Designing a minibinder against a siderophore-interacting protein

The target is a siderophore-interacting protein from Actinomycetes.

Target sequence: MARGFQGVVLRVFGARDHTATVTETVRIASHCVRIRMVSPTLFDEVVPEPAAWLRFWFPDPGGSGAEFQRAYTISEADVAGGRFAVDVVLHDPAGPASSWARTVEPGATIAVMSLMGSSRFAAPSERPAGYLLIGDSASIPGINGIIGTVPDDVPIETYLEQHDDEDPLIPLARHPLSRVHWVARRDAKSLAEALEARDWSGWYAWATPEATTLKHVRNRLRDEFGFAKSDIHAQAYWSAGRAMGTRRGESAVAPGESAVPPSGTAPASATQGARRTQAVDRLLAPLRRR

Starting binder: MFEKLSKQQKSNIAFEFVEIAAEGILADDEEVFEDARERLRKLLEKTGVEVDEILEELKSQPELVKEQWGDGPEAEVVKDLLS

Predicted starting complex, target first:
Amino acid sequence: MARGFQGVVLRVFGARDHTATVTETVRIASHCVRIRMVSPTLFDEVVPEPAAWLRFWFPDPGGSGAEFQRAYTISEADVAGGRFAVDVVLHDPAGPASSWARTVEPGATIAVMSLMGSSRFAAPSERPAGYLLIGDSASIPGINGIIGTVPDDVPIETYLEQHDDEDPLIPLARHPLSRVHWVARRDAKSLAEALEARDWSGWYAWATPEATTLKHVRNRLRDEFGFAKSDIHAQAYWSAGRAMGTRRGESAVAPGESAVPPSGTAPASATQGARRTQAVDRLLAPLRRR
Amino acid sequence: MFEKLSKQQKSNIAFEFVEIAAEGILADDEEVFEDARERLRKLLEKTGVEVDEILEELKSQPELVKEQWGDGPEAEVVKDLLS
């Protein structure tokens, strides 16, 4: 009878790595691989709610021995069996996750955890008139999880920015009132501009596209369509041009800025440094409590 | 409490903190910044760890910090966090 329920405080210690073993890889499109895994311990600490995500430690493809942490949304979950999957969108040049997903075989292991990956989606307390789901191929696992929670008589409008000719081959969850709109990206405004101009009163919006695209989507939802802040969930899933877990072709790097310019430009570097230092101070100040 | 955590737990908490902080700062977007700050507050609440415990741990391991963030856009953010 020790304080076994004091061990429920493990949520406080939910920062340990879990070992996941790859059980199967499934190519769901030429540029997208589902990685199925099993972990005996992950679901002791993780609840696979719709759009929940995990952090993985991927090896450096250059072989340095370094590891890179990248986040991926849970695309399948079987809590009783300890089984789950994530979908990795493959890109060139490949980052750590793409490199791993291309060559990983069943039996391989990887470290995984999630401290802050649950509760990305919480159904509105009052039934919305409909769901407006906005993203790209990286958003699809989260969107599928959300679709699976929506009652059959509530409409769903999904807008997906297309980055690859085969993106539309990636399966979306079925729902009787679901409509899907694939939008070619011409620039960062394309997805926002494609949203149907209509009365969206009572709708709930969930938007997780690339960071620059998200700015335009969020602005149109609030300024033109009148969504209240409480009726929008907006979070960028990735940023073009950053060395994050996913990159999209040469356009994400092509501005000639794949490497951060050296700090040799003193006047501009000093100004950027001062703004960054102020932002760090603003970030930390409210977190320091007694 | 932080001192009782394993090296792995300390690393994962510190990494989560830096990743969220860097996201908020590097986006150069007030809404992303505010969201990151709230997520950091929740991280600290959930783990029971104080922000200065994380910062002190990172300062004590300069080789780890260089290995994890030294070559990316996060490097300057981390330098400012630890300054």
């Amino acid at each position: 009878m020790a304080r076994g329920f004091q061990g429920v405080v493990l949520r406080v210690f939910g920062a340990r790595d879990h070992t996941a073993t790859v059980t199967e890889t499934v190519r769901i499109a030429s540029h997208c691989v589902r990685i199925r895994m099993v972990s005996p311990t992950l679901f002791d600490e993780v609840v696979p709610e719709p759009a929940a995500w995990l952090r993985f430690w991927f090896p450096d493809p250059g072989g340095s021995g370094a590891e890179f942490q990248r986040a991926y949304t849970i695309s399948e979950a079987d809590v009783a069996g300890g089984r789950f999957a994530v979908d990795v969108v493959l890109h060139d040049p490949a980052g750590p996750a793409s490199s791993w997903a291309r060559t990983v075989e069943p039996g391989a292991t990887i470290a995984v955890m999630s401290l802050m990956g649950s509760s990305r989606f919480a159904a509105p307390s009052e039934r919305p008139a409909g769901y407006l789901l906005i993203g790209d191929s990286a958003s699809i696992p989260g969107i599928n999880g959300i679709i699976g929670t929506v009652p059959d008589d509530v409409p769903i409008e999904t807008y997906l920015e297309q980055h690859d000719d085969e993106d539309p081959l990636i399966p979306l969850a079925r729902h009787p009132l679901s409509r899907v709109h694939w939008v070619a990206r011409r620039d960062a405004k394309s997805l926002a501009e494609a949203l149907e101009a209509r009365d969206w009163s009572g709708w709930y919006a969930w938007a997780t596209p690339e960071a620059t695209t998200l700015k335009h989507v969020r602005n149109r939802l609030r300024d033109e369509f009148g969504f209240a802040k409480s009726d929008i969930h907006a979070q960028a899933y990735w940023s073009a041009g950053r060395a994050m877990g996913t990159r999209r072709g040469e356009s994400a790097v092509a501005p000639g800025e794949s490497a951060v310019p050296p700090s040799g430009t003193a006047p501009a570097s000093a100004t950027q440094g001062a703004r960054r230092t102020q932002a760090v101070d603003r970030l930390l100040a409210p977190l320091r409590r007694r | 409490m932080f001192e009782k955590l394993s090296k792995q737990q300390k690393s994962n908490i510190a990494f989560e903190f830096v990743e969220i902080a860097a996201e908020g700062i590097l986006a150069d977007d007030e809404e992303v910044f505010e969201d990151a700050r709230e997520r950091l507050r929740k991280l600290l609440e959930k783990t029971g760890v104080e922000v200065d415990e994380i910062l002190e741990e990172l300062k004590s391991q300069p080789e780890l910090v260089k290995e994890q963030w030294g070559d990316g856009p996060e490097a300057e953010v981390v330098k400012d966090l630890l300054s």

All structures and outcomes here are computed predictions, with no binding measurements behind them.

Problem. With the starting binder as the reference, what does L to F at position 26, in helix 1, do?

Solution. The calculation is indifferent, so the reference stands. L26 has no persistent contact, whereas F26 rests against target R276. The pose shifts, with binder E19 gaining a salt bridge to target R55 and binder N12 losing a backbone hydrogen bond to target A15. These changes may cancel.

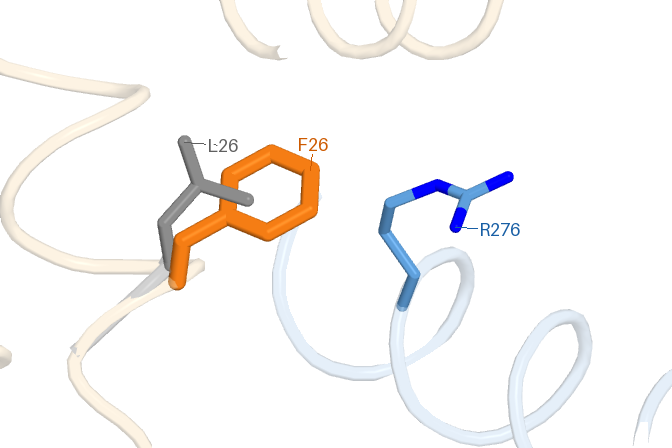
L to F at position 26 near target R276, with the old binder overlaid on the new pose, the old side chain gray, the new one orange and target residues blue. Throughout, dashed lines are the polar contacts of just the one model drawn; the description keeps to bonds found in a majority of the models.

Problem. What about Q to F at position 9, earlier in that helix?

Solution. This substitution is computed to be unfavorable. The ring keeps the contact with target A15 and adds target F13, but binder I13 leaves A15 and binder K46 loses its hydrogen bond to the backbone of target L115. The added bulk may unsettle nearby packing.

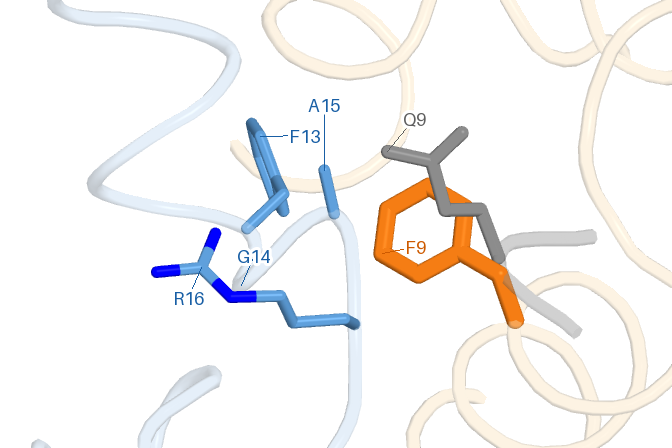
Q to F at position 9, with target F13, A15 and R16.

Problem. How does R to W at position 39, in helix 2, fare?

Solution. The calculation favors it, and W39 enters the reference. Arginine only grazes target M116 and Q235, while tryptophan packs against target M116 and R120. A neutral ring plausibly suits methionine and arginine neighbors better than another positive charge, although binder F17 and E76 lose some packing elsewhere.

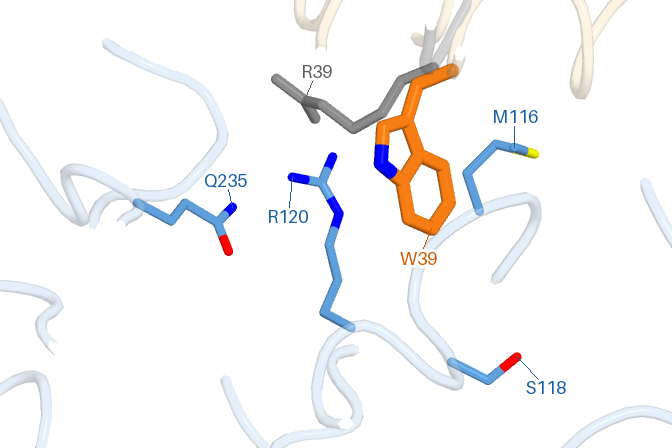
R to W at position 39, with target M116, R120 and Q235.

Problem. What follows from I to V at position 25, in helix 1?

Solution. It is strongly disfavored by the calculation. Both residues lie against R276, A279 and V280 on a target helix. Elsewhere, binder Q9 leaves target R16 and binder E76 regains packing with R276. These modest differences do not explain so large a penalty.

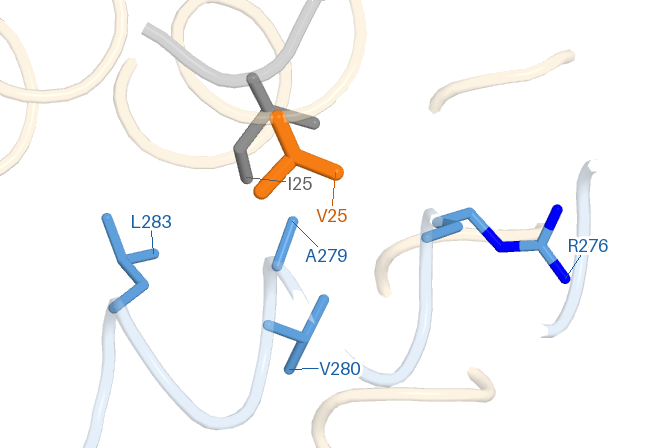
I to V at position 25, with target R276, A279 and V280.

Problem. What if we combine E to P at position 16, L to I at position 26 and E to L at position 30?

Solution. The combination is computed to be highly unfavorable, and the binder has no reliable placement. In the reference, E16 forms a salt bridge with target R55 and packs against target L115 and M116, while E30 pairs with target R282. Losing these charges could hurt, as could proline within a helix, but the effects cannot be separated.

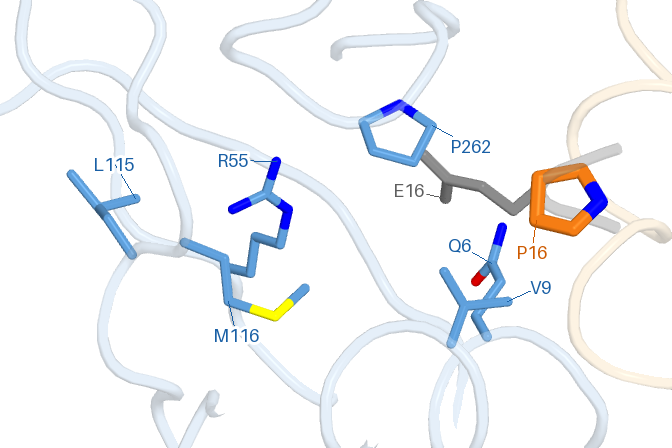
E to P at position 16, with target R55, L115 and M116.

Problem. How does the reference respond to I to V at position 25, W to R at position 39 and V to I at position 78?

Solution. The calculation disfavors this set. V25 keeps the same partners, and position 78 makes no lasting contact either way. R39 gives up the tryptophan's packing and brings a positive charge near target R120, a plausible cost, though this trial does not isolate it.

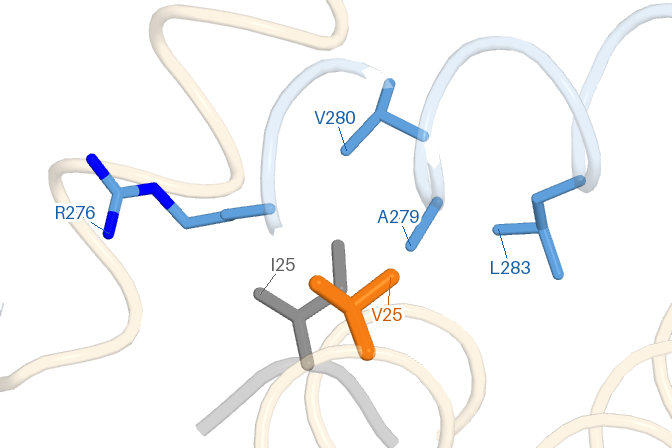
I to V at position 25, with target R276, A279, V280 and L283.

Problem. What happens with L to W at position 26, R to Q at position 41 and E to D at position 76?

Solution. Together they are strongly disfavored, and no dependable pose emerges. Binder L26 and R41 only brush the target in the reference, while E76, in helix 5, forms a salt bridge with target R276. Aspartate might fall short, or tryptophan might crowd the interface, but the cause remains open.

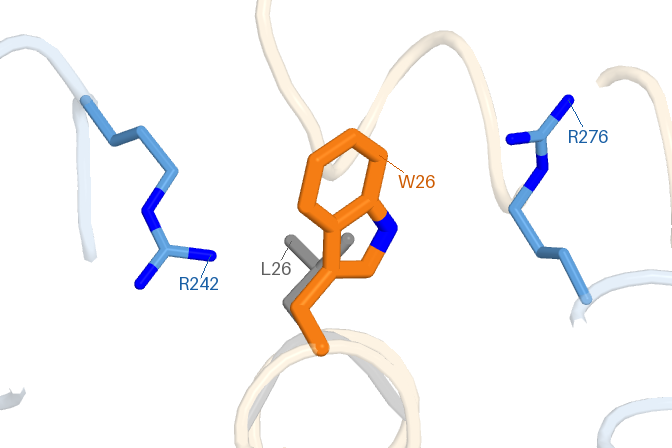
L to W at position 26, overlaid on the reference pose, with target R242 and R276.

Problem. What comes of I to V at position 25, E to W at position 31 and V to A at position 32?

Solution. This set is computed to be favorable, and all of it joins the reference. Position 31, in helix 2, trades a salt bridge with target R218 for packing against target R222, A228 and K229, whose side chains offer nonpolar surface to a ring. Binder D29 adds packing with R218 and a salt bridge with R222. A32 remains marginal and V25 keeps its partners. No substitution earns sole credit, but the earlier penalty for V25 may depend on context.

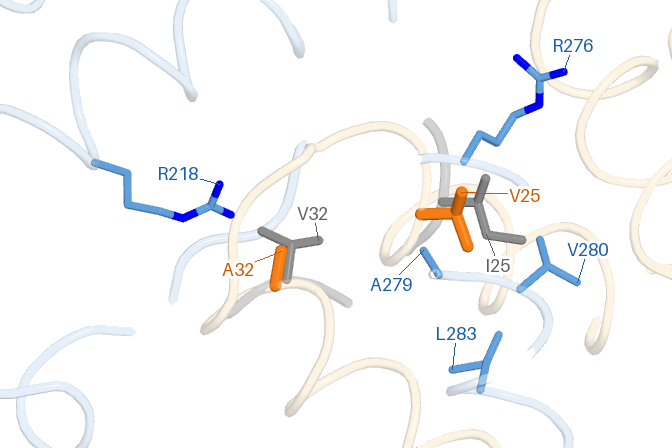
I to V at position 25 and V to A at position 32, with target R218, R276, A279 and V280.

Problem. Does L to M at position 43, in helix 2, matter?

Solution. It is computed to be about neutral, and L43 stays. Either hydrophobic side chain covers target L115 and M116, suggesting some tolerance here. The pose moves, and binder F17 and V25 lose some packing.

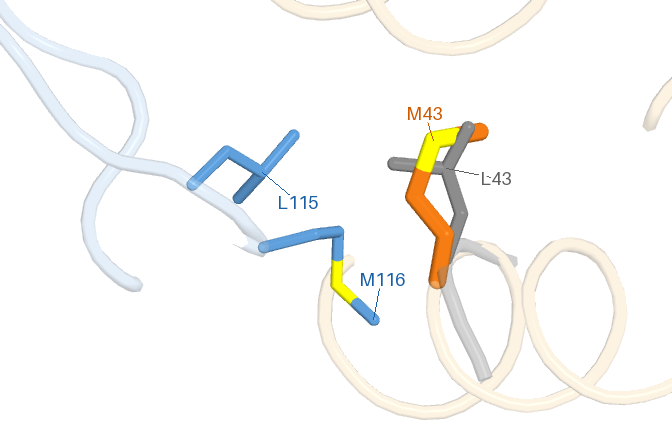
L to M at position 43, with target L115 and M116.

Problem. What do W to E at position 31, T to V at position 47 and D to Y at position 80 do together?

Solution. They are disfavored by the calculation. E31 forms salt bridges with target R218 and R222, but the ring's packing disappears and binder D29 loses its bridge to R222. V47 keeps target L115 but loses target F13, and Y80 cannot retain the salt bridge to target R276. Any of these losses could contribute.

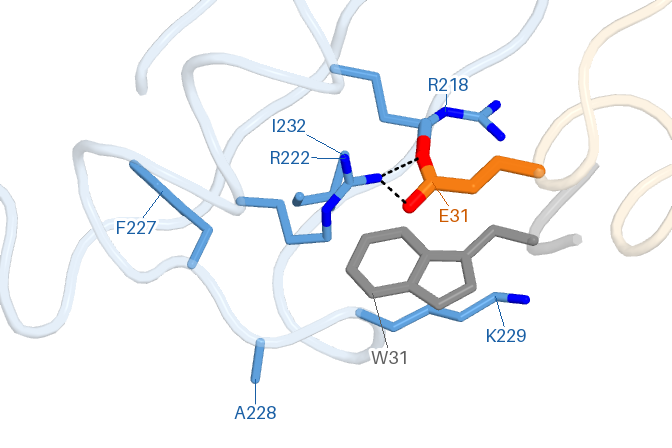
W to E at position 31, with target R218, R222, A228 and K229.

Problem. What should we expect from E to Q at position 16, W to V at position 31 and F to Y at position 33?

Solution. The calculation strongly disfavors them and cannot place the binder with confidence. Q16 lacks the charge that pairs with target R55, and V31 offers less surface than tryptophan. Y33 adds a hydroxyl where phenylalanine packs against target A279, R282 and L283. Each is a possible culprit.

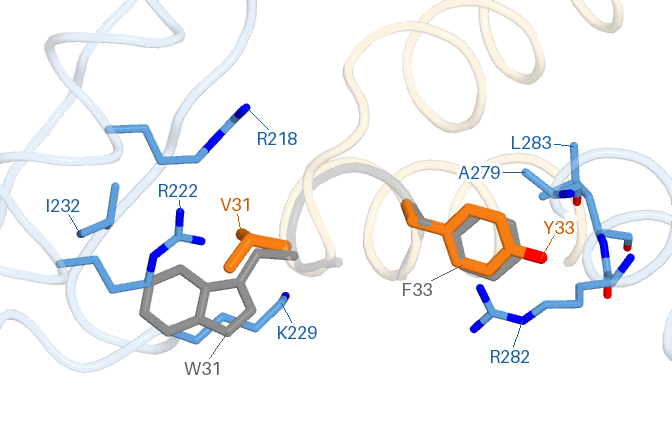
F to Y at position 33 and W to V at position 31, overlaid on the reference pose, with target R222, K229, A279 and L283.

Problem. What is the effect of D to E at position 29, in the loop between helices 1 and 2?

Solution. It is computed to be very unfavorable. D29 forms salt bridges with target R218 and R222, whereas E29 only skims them, and binder W31 loses contact with target A228. Since the charge is unchanged, the extra methylene probably misplaces the carboxylate or disturbs the loop.

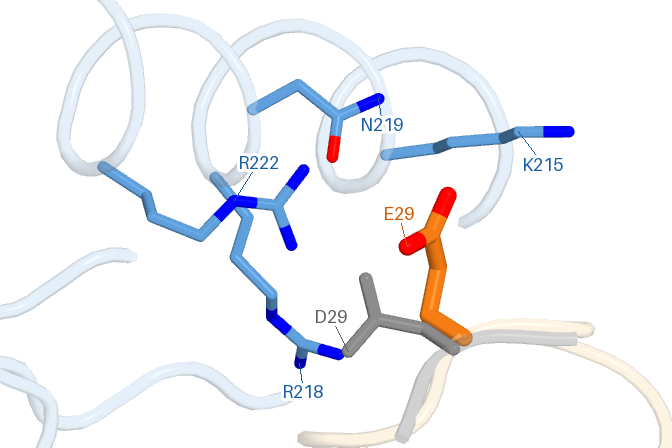
D to E at position 29, with target R218 and R222.

Problem. How do S to A at position 11 and E to K at position 67 fare?

Solution. The pair is favored by the calculation and carried into the reference. Neither old residue holds a steady contact. Now A11, in helix 1, packs against target W57, and K67, in helix 4, meets target A66. Alanine suits both a helix and an aromatic neighbor, though either substitution could be responsible.

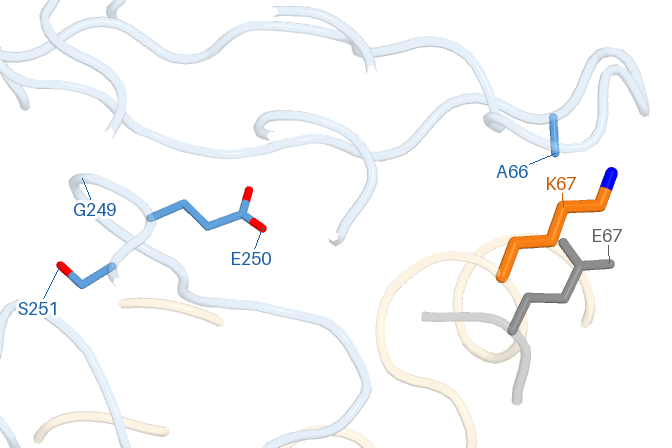
E to K at position 67, with target A66 and E250.

Problem. What about A to Q at position 27 with R to E at position 37?

Solution. The calculation finds little difference, so neither is kept. Unlike the peripheral alanine, Q27 hydrogen-bonds to target R218 and the backbone of A211, and packs against target L214 and K215. E37 keeps target L283 but loses P286. The gains and losses may offset each other.

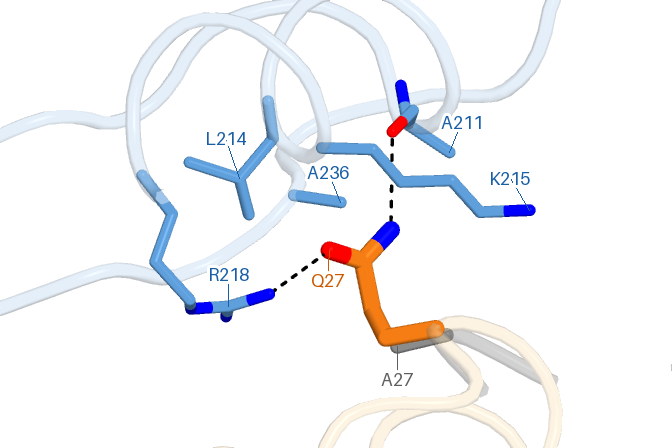
A to Q at position 27, with target A211, L214, K215 and R218.

Problem. What results from W to Q at position 39, V to M at position 49 and W to Y at position 69?

Solution. This combination is computed to be unfavorable. Q39 no longer packs against target M116 and R120, while positions 49 and 69 have little or no target contact in either form. Binder F15 also leaves target W57 and Q69, and binder E23 loses its salt bridge with R120. The result fits a preference for W39 without isolating it.

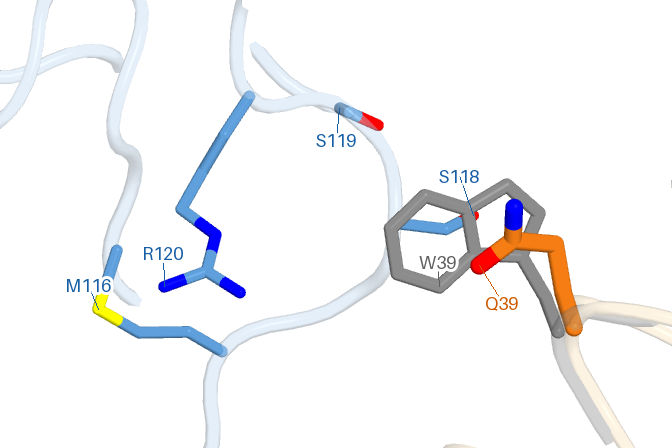
W to Q at position 39, with target M116 and R120.

The best design, predicted to be far better than the start, carries the substitutions A11, V25, W31, A32, W39 and K67.

Final binder: MFEKLSKQQKANIAFEFVEIAAEGVLADDEWAFEDAREWLRKLLEKTGVEVDEILEELKSQPELVKKQWGDGPEAEVVKDLLS

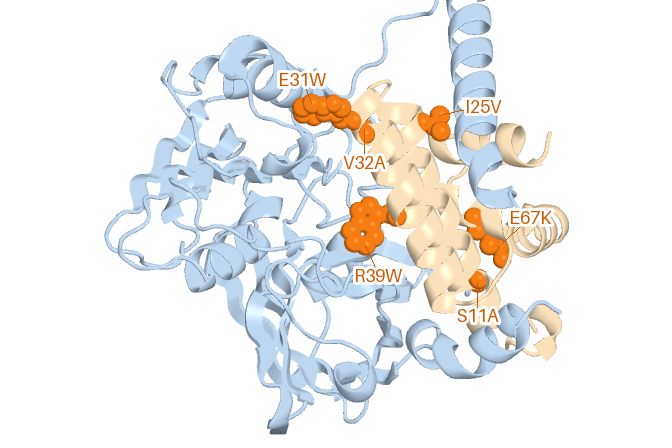
The final complex, with the target pale blue, the binder pale orange and the substituted side chains as orange spheres.

The predictions favor a binder that combines hydrophobic packing with well-placed acids. Binder I13, L43 and T47 cover target L115, while F17, V25, F33, L40, L44 and L81 line the target helix from A279 to L287. Binder A11 and F15 meet target W57, where binder N12 adds hydrogen bonding. Tryptophan is favored at position 39, against target M116 and R120. It also appears to suit position 31, beside target R222 and K229, although that evidence comes from combined substitutions.

The modelled interface pairs binder acids with target arginines: E16 with R55, D29 with R218 and R222, E30 with R282, and E76 and D80 with R276. Reach seems to matter as much as charge. The predictions argue against glutamate at position 29, phenylalanine at 9, arginine at 39 and valine at 25 without its accompanying substitutions, and they urge caution about removing the acid at 16.